Mutations in a nanobody directed at a putative pre-16S rRNA nuclease

The nanobody covers one face of a helix and the loop preceding it on a putative pre-16S rRNA nuclease from a Candidatus Saccharibacteria bacterium. All structures are models, and every gain, loss or retention of binding is computed, not measured.

Target sequence: MSSKISLEGDVLGLDLGKSRTGVARIHTVARIAEALLDINMAKDDLVKAVEIIVHELQACAVVAGLPRGLDGQETEQTRWAEKQVALLQEHLSVPVFAIDEAGTTKQAELQATEHESRDGVAAGILLEDFLREVERGRIANVSI

Starting nanobody: EVQLVESGGGLVQAGGSLRLSCVASGITIKGHMLAWYRQPPGNERDWVATIFYKSAQYADSVKGRFTVSRDNAKNTLYLQMNSLEPEDTATYYCWDNNNDIWGQGTLVTVSS

Co-folded model of the target and the binder:
């Protein structure tokens, strides 16, 4: 049984938040991230919303960011996000990866234009970071 | 003036069919995640169906009987309801996830 996962096609990115979750896509070949929407966490079921998006895009994987406190420590938000990742991993038919968010990169992009979803833009940056980490061999058992 | 307006509700006998419409104005729904909810007499609003582009998901209680669809040129979301049961009696609401707005609702009453 191979332990390697080869990613080809669209990867879905999630910037998890308790009130809104930003959603973006990136194609592993084109490498252009696109913000798609924000999931309203008070009204939508996260797993159901992500399932329909994964199906529509034929996404091959989902990537979720884990927020960290100052200096990288685990917070209540981090533990909440880990629970969301676990639910997604349990119910989705594609692999779900969790990565630590790059606070500096996210802060710089939060100063970007107001005509795009901030959470969707953050999810796009997460996806770009993820693909770079895969290429650098830093994500176990995953290749492009 | 962003609003969603549902129509097509009414009184129907069990086994019958209805088609609900939700017309958006002041926004374009193309590319949005859209949903139908219903609130039976009482205090609980239940999810019915969600559509994103061509992909749709349904609550177990309506699978095979209800079909959600959209017509982007008409800026309209639809719910085709077949084989209606008294348990389907509710006020039906459309919801646009991307703008977080609801319609005012349309009442469906299914008599036995």
């Amino acid at each position: 049984m191979s332990s390697k996962i080869s990613l080809e096609g669209d990867v879905l990115g999630l910037d998890l938040g308790k009130s809104r979750t930003g959603v973006a896509r990136i194609h592993t070949v084109a490498r252009i991230a696109e913000a798609l929407l924000d999931i309203n966490m008070a009204k939508d079921d996260l797993v159901k919303a992500v399932e329909i998006i994964v199906h529509e895009l034929q996404a091959c994987a989902v990537v979720a960011g884990l927020p960290r406190g100052l200096d990288g420590q685990e917070t209540e938000q981090t533990r909440w996000a880990e629970k969301q990742v676990a639910l997604l991993q349990e119910h989705l038919s594609v692999p779900v990866f969790a990565i630590d968010e790059a606070g500096t990169t996210k802060q710089a992009e939060l100063q970007a234009t107001e005509h795009e979803s901030r959470d969707g833009v953050a999810a796009g940056i997460l996806l770009e970071d993820f693909l770079r980490e895969v290429e650098r061999g830093r994500i176990a058992n995953v290749s492009i | 003036e962003v609003q969603l307006v549902e129509s097509g509700g009414g009184l129907v006998q069990a086994g019958g069919s209805l088609r609900l419409s939700c017309v958006a104005s002041g926004i374009t729904i193309k590319g949005h995640m859209l949903a139908w909810y219903r609130q039976p007499p009482g205090n609980e609003r239940d999810w019915v169906a969600t559509i994103f582009y061509k992909s749709a998901q349904y609550a177990d209680s309506v699978k095979g009987r209800f079909t959600v669809s959209r017509d982007n040129a008409k800026n309209t979301l639809y719910l085709q309801m077949n084989s209606l049961e008294p348990e389907d009696t509710a006020t039906y609401y459309c919801w646009d996830n991307n703008n977080d707005i609801w319609g005012q609702g349309t009442l469906v009453t299914v008599s036995s």

Numbering is sequential along each chain, without an antibody scheme. CDR2 lies against the target helix (K48 to E56), and CDR3 meets the target loop around D38 and N40. Residues belong to the nanobody unless marked as the target's. Each round is compared with the working design, the best so far.

1. N97->Q lengthens a CDR3 residue that hydrogen-bonds to the backbone of target D38 and N40. Predicted affinity falls sharply, and no reliable binding mode emerges. The extra methylene probably pushes the amide beyond its backbone partners.

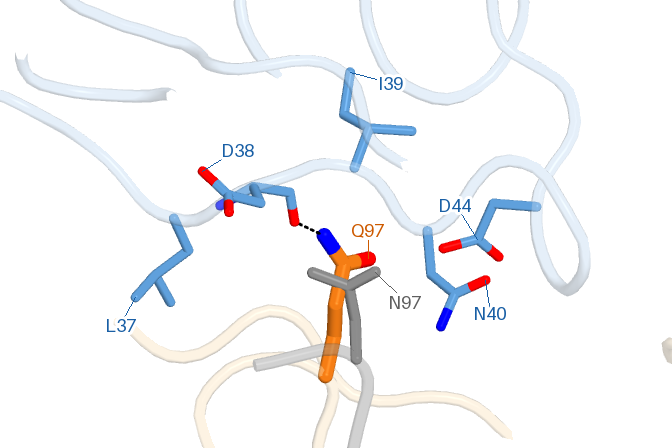
N97->Q beside target D38 and N40, with the old side chain gray, the new one orange and target residues blue. Each close-up shows one of several predicted models, with close polar atoms joined by dashes; the text counts only contacts that most of the models share.

2. Y53->K replaces a CDR2 tyrosine resting against target E56. Predicted binding is improved, and this variant becomes the working design. Lysine rests against the same glutamate; its positive charge may suit that acidic neighbor, although no salt bridge is seen.

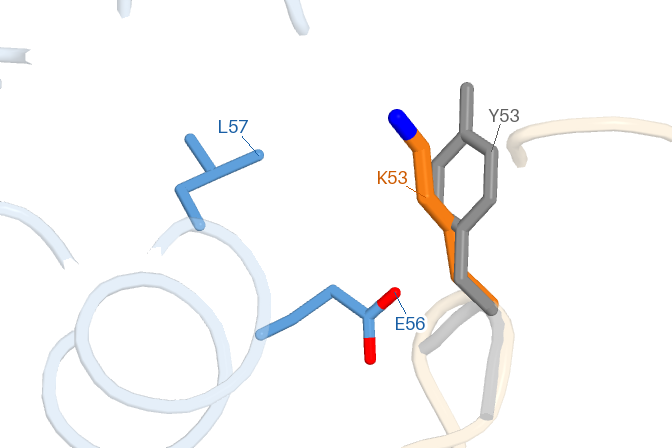
Y53->K with target E56 and L57.

3. F52->Y adds a hydroxyl to the CDR2 ring that contacts target L37, I52, I53 and E56. The mutation is predicted to be severely damaging, and the complex cannot be modelled with confidence. In this background, the mostly nonpolar patch may accommodate a hydroxyl poorly.

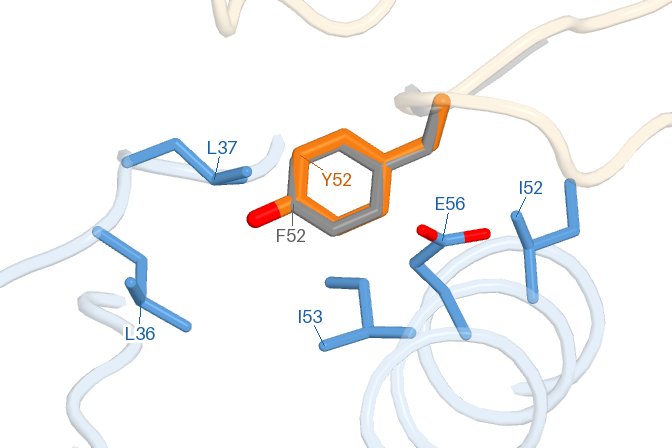
F52->Y overlaid on the earlier pose, with target L37, I52, I53 and E56.

4. F52->L, K53->V, S55->G and N97->R are made together. Besides the contacts of F52, K53 and N97 described above, S55 touches target I52 and hydrogen-bonds to target H55 and E56. Predicted binding is greatly reduced, with no dependable pose. Three CDR2 side chains shrink while one in CDR3 grows, and their effects cannot be separated.

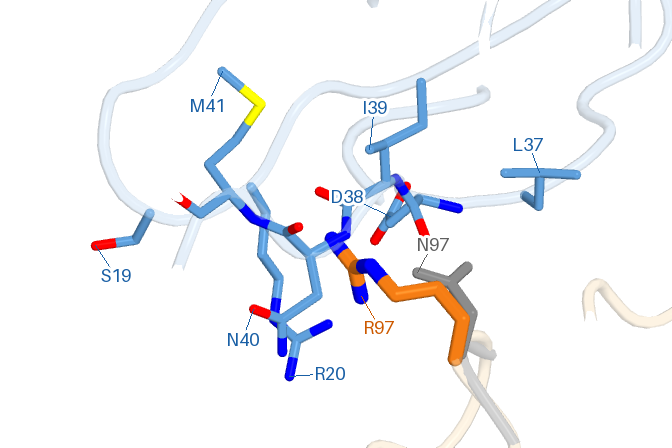
N97->R overlaid on the earlier pose, near target R20, D38 and N40.

5. T50->G, K53->L, S55->E and Q57->H all alter CDR2. T50, S55 and Q57 touch target I52, K53 and S55 contact target E56, and Q57 hydrogen-bonds to target E51. Predicted affinity falls steeply, and the nanobody's placement becomes uncertain. A glutamate beside target E56 could be repelled, but this is only one possible cause.

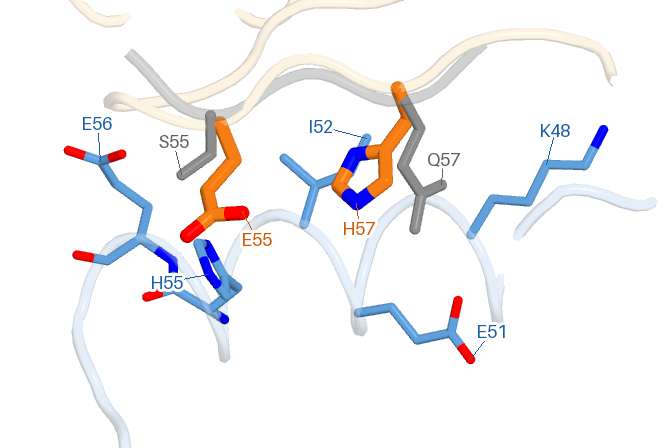
Q57->H and S55->E overlaid on the earlier pose, with target E51, I52, H55 and E56.

6. K54->Y changes a CDR2 residue whose backbone hydrogen-bonds to target E56. Predicted binding is essentially unchanged, and K54 stays. Tyrosine keeps the bond, presumably because a main-chain contact asks little of the side chain.

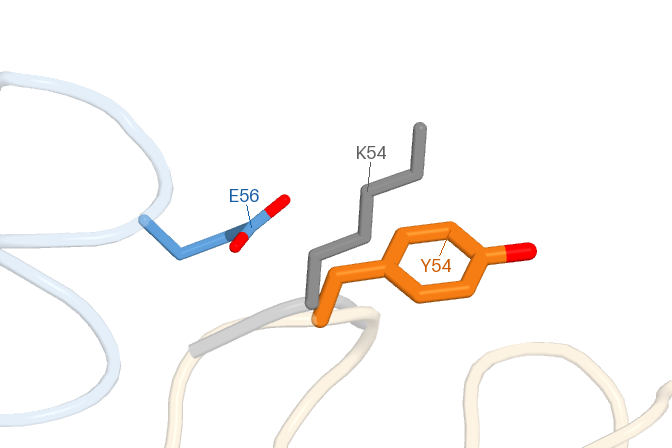
K54->Y next to target E56.

7. N97->Q is tried again, now alongside K53, replacing the asparagine bonded to the backbone of target D38 and N40. It is again predicted to be highly damaging and yields no trustworthy pose. Length seems to matter even when the amide is kept.

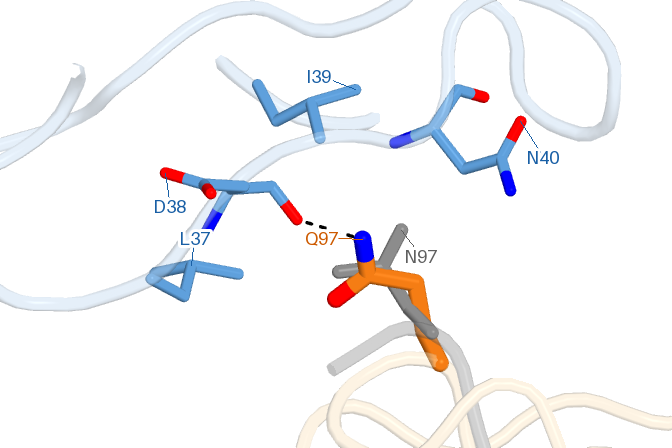
N97->Q with target L37, D38, I39 and N40.

8. N98->W enlarges a CDR3 residue that only grazes target L36 and L37. Predicted affinity falls substantially. The tryptophan lies against target L37 and D38, and its backbone hydrogen-bonds to target R20. Meanwhile, M33 trades target L37 for I52, and N97 gains packing against target N40 but loses its bond to target D38. The bulky ring may disturb its neighbors, though these contacts alone do not explain so large a loss.

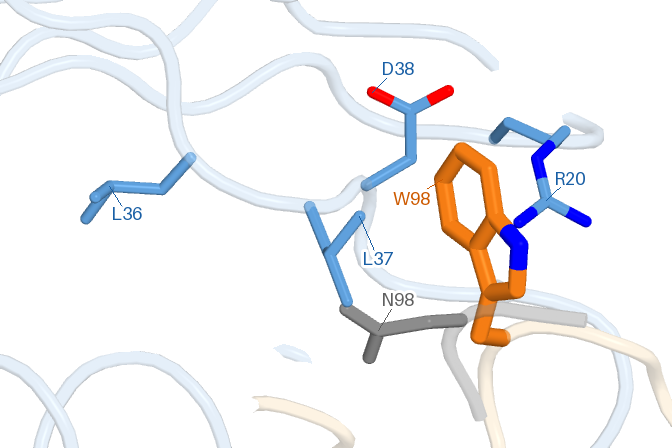
N98->W among target R20, L36, L37 and D38.

9. K53->A trims the side chain lying against target E56. Predicted binding is strongly reduced, and no credible complex results. Since both tyrosine and lysine support a pose, the position probably needs enough length to reach the glutamate.

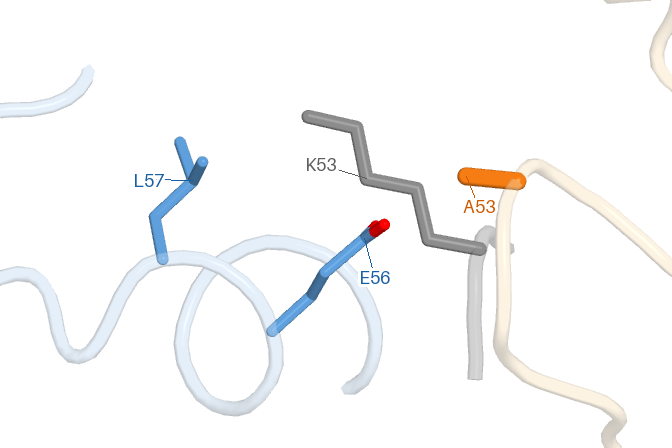
K53->A with target E56 and L57.

10. F52->H, S55->T, N97->Y and D100->E span both loops. F52 and S55 contact the target helix, N97 bonds to the target loop's backbone, and D100 hydrogen-bonds to target N40. The set is predicted to be very damaging, leaving the pose unresolved. A more polar ring at 52 and a bulky one at 97 are plausible but unseparated causes.

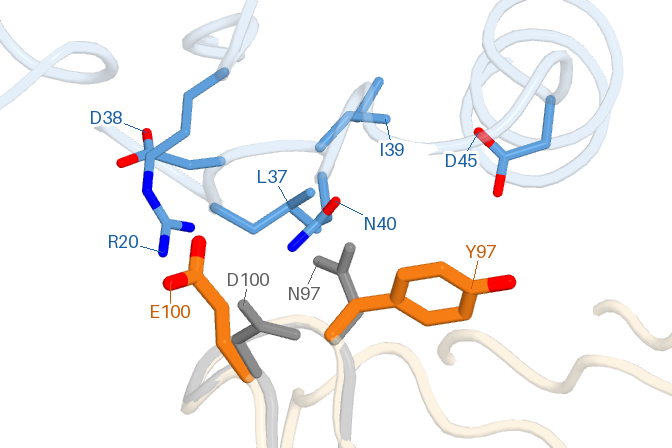
N97->Y and D100->E overlaid on the earlier pose, near target D38 and N40.

11. Q57->Y replaces the glutamine that hydrogen-bonds to target E51 and touches target I52. The mutation is predicted to be tolerated, without a clear gain, so Q57 is retained. Tyrosine lies against target K48, A49 and I52, both it and T50 hydrogen-bond to target D44, and F52 reaches target L57. These gains may be offset by losing the bond to target E51, the contact of W47 with target K48, and the bond from N97 to target N40.

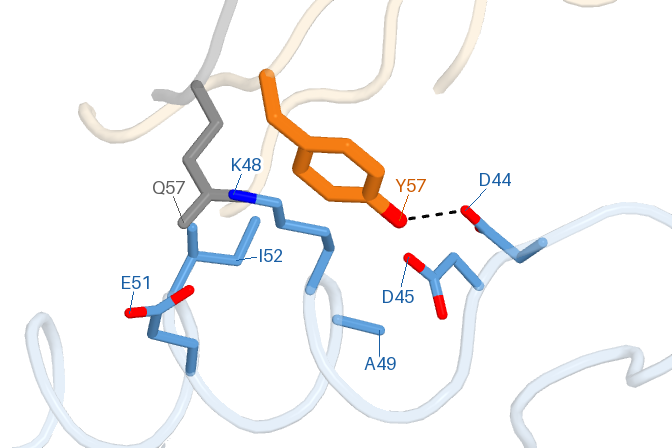
Q57->Y with target D44, K48, A49, E51 and I52.

12. S55->T adds a methyl group to the serine that touches target I52 and hydrogen-bonds to target H55 and E56. Predicted binding is about the same, and serine remains. Threonine preserves these bonds, likely because it retains the hydroxyl, and also packs against target H55. This mutation alone is therefore unlikely to explain round 10.

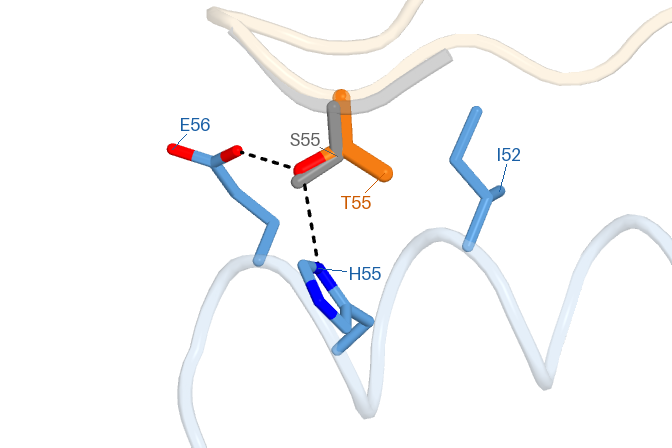
S55->T with target I52, H55 and E56.

13. M33->I, F52->L, S55->N and D100->S are combined. M33, in CDR1, touches target L37, A49 and I53; F52 and S55 also meet the target helix, and D100 bonds to target N40. Predicted affinity falls heavily. The nanobody adopts another pose, with I33 against target E34, L52 against target I32, N55 just brushing that isoleucine, and S100 lacking a stable partner. Together, the mutations apparently remove too much of what holds the original arrangement.

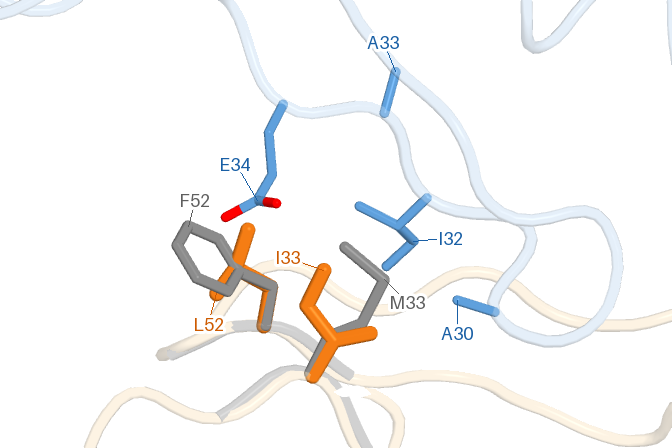
M33->I and F52->L near target I32 and E34, with the earlier nanobody overlaid on this variant's pose.

14. K30->R, G31->R, F52->Y and K53->Y alter CDR1 and CDR2. Neither K30 nor G31 contacts the target consistently, F52 sits on target L37, I52, I53 and E56, and K53 meets target E56. The combination is predicted to be highly advantageous and becomes the working design. R30 has no steady partner, R31 grazes target A35 and L37, and Y53 rests on target E56. Y52 keeps the helix contacts but leaves target L37, which H32 now covers. M33 shifts from target L37 to I52, and N97 packs against target N40. The bonds from Q57 to target E51 and from N97 to target D38 disappear. Given round 3, tyrosine at 52 seems to depend on its neighbors, perhaps through this repacking, and no single mutation can be credited.

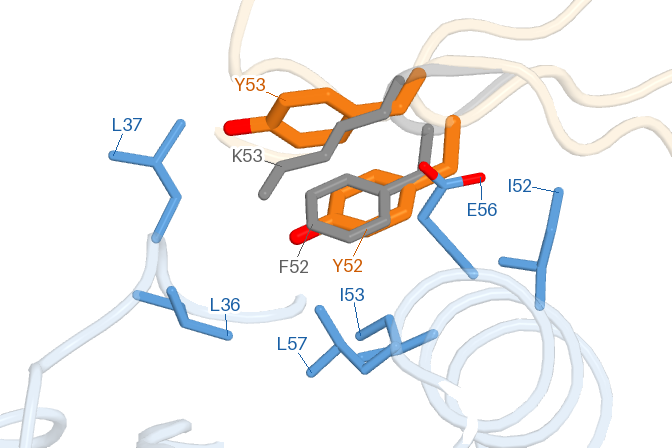
F52->Y and K53->Y with target L37, I52, I53 and E56.

15. R31->M, I51->F, W95->Q and N97->Y touch all three CDRs. R31 lightly contacts target A35 and L37, I51 skims target I52, W95 lies against target K43, and N97 bonds to the backbone of target N40. Predicted binding is drastically reduced, with no convincing pose. Losing the tryptophan's broad face or the asparagine's bond could contribute.

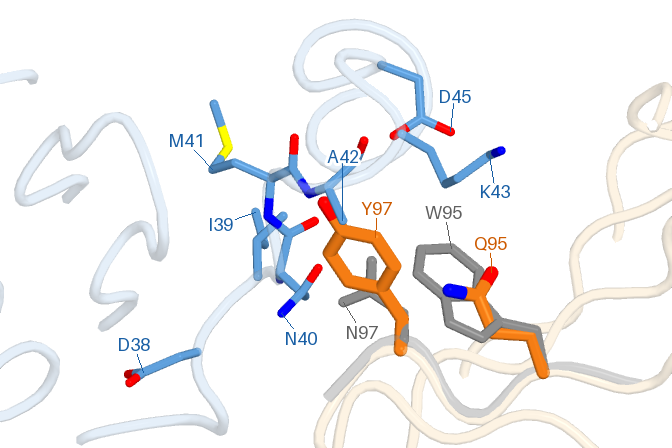
N97->Y and W95->Q overlaid on the earlier pose, near target N40 and K43.

16. R31->D, Y53->M, Q57->S and D100->F are introduced together. R31 grazes target A35 and L37, Y53 meets target E56, and D100 touches target N40. Q57 contacts target K48 and I52, hydrogen-bonding to the lysine's backbone. Predicted affinity falls markedly, and no well-defined complex is obtained. The charge reversal, the shortened glutamine and the ring beside a polar loop are all possible causes.

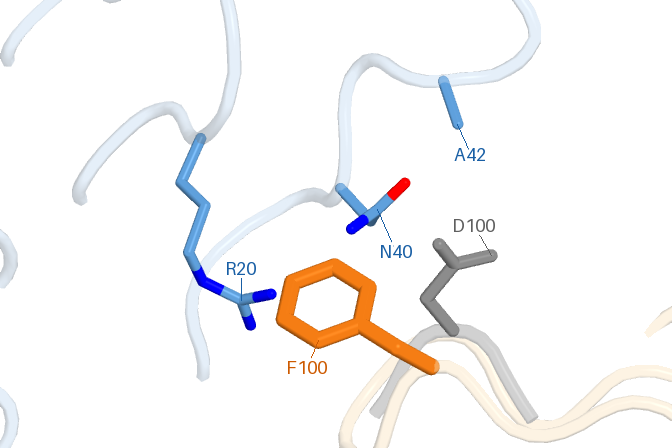
D100->F overlaid on the earlier pose, with target R20, N40 and A42.

The best design comes from round 14. It differs from the start by K30->R, G31->R and F52->Y, with position 53 back to tyrosine. Its modelled interface is confident, and its predicted binding is greatly improved over the start.

Final nanobody: EVQLVESGGGLVQAGGSLRLSCVASGITIRRHMLAWYRQPPGNERDWVATIYYKSAQYADSVKGRFTVSRDNAKNTLYLQMNSLEPEDTATYYCWDNNNDIWGQGTLVTVSS

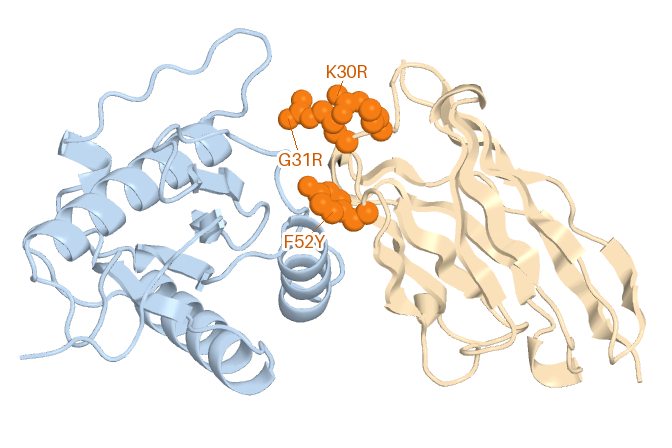
The final complex, with the target pale blue, the nanobody pale orange and side chains that differ from the start as orange spheres.

The predictions favor covering target I52 and I53 with M33 and an aromatic residue at 52, where tyrosine is favored only together with R30, R31 and Y53. Around target E56, they favor a long side chain at 53 (lysine or tyrosine) and a small hydroxyl residue at 55 (serine or threonine). Position 54 acts through its backbone and accepts tyrosine, as does position 57 beside target K48. On the target loop, the models favor asparagine at 97 for the backbone of target N40 and a modest side chain at 98. Y37, W95 and W102 lie against target K43, though none is tested alone. The mutations to avoid, by these predictions, are glutamine at 97, tryptophan at 98, alanine at 53, and tyrosine at 52 introduced alone beside K53.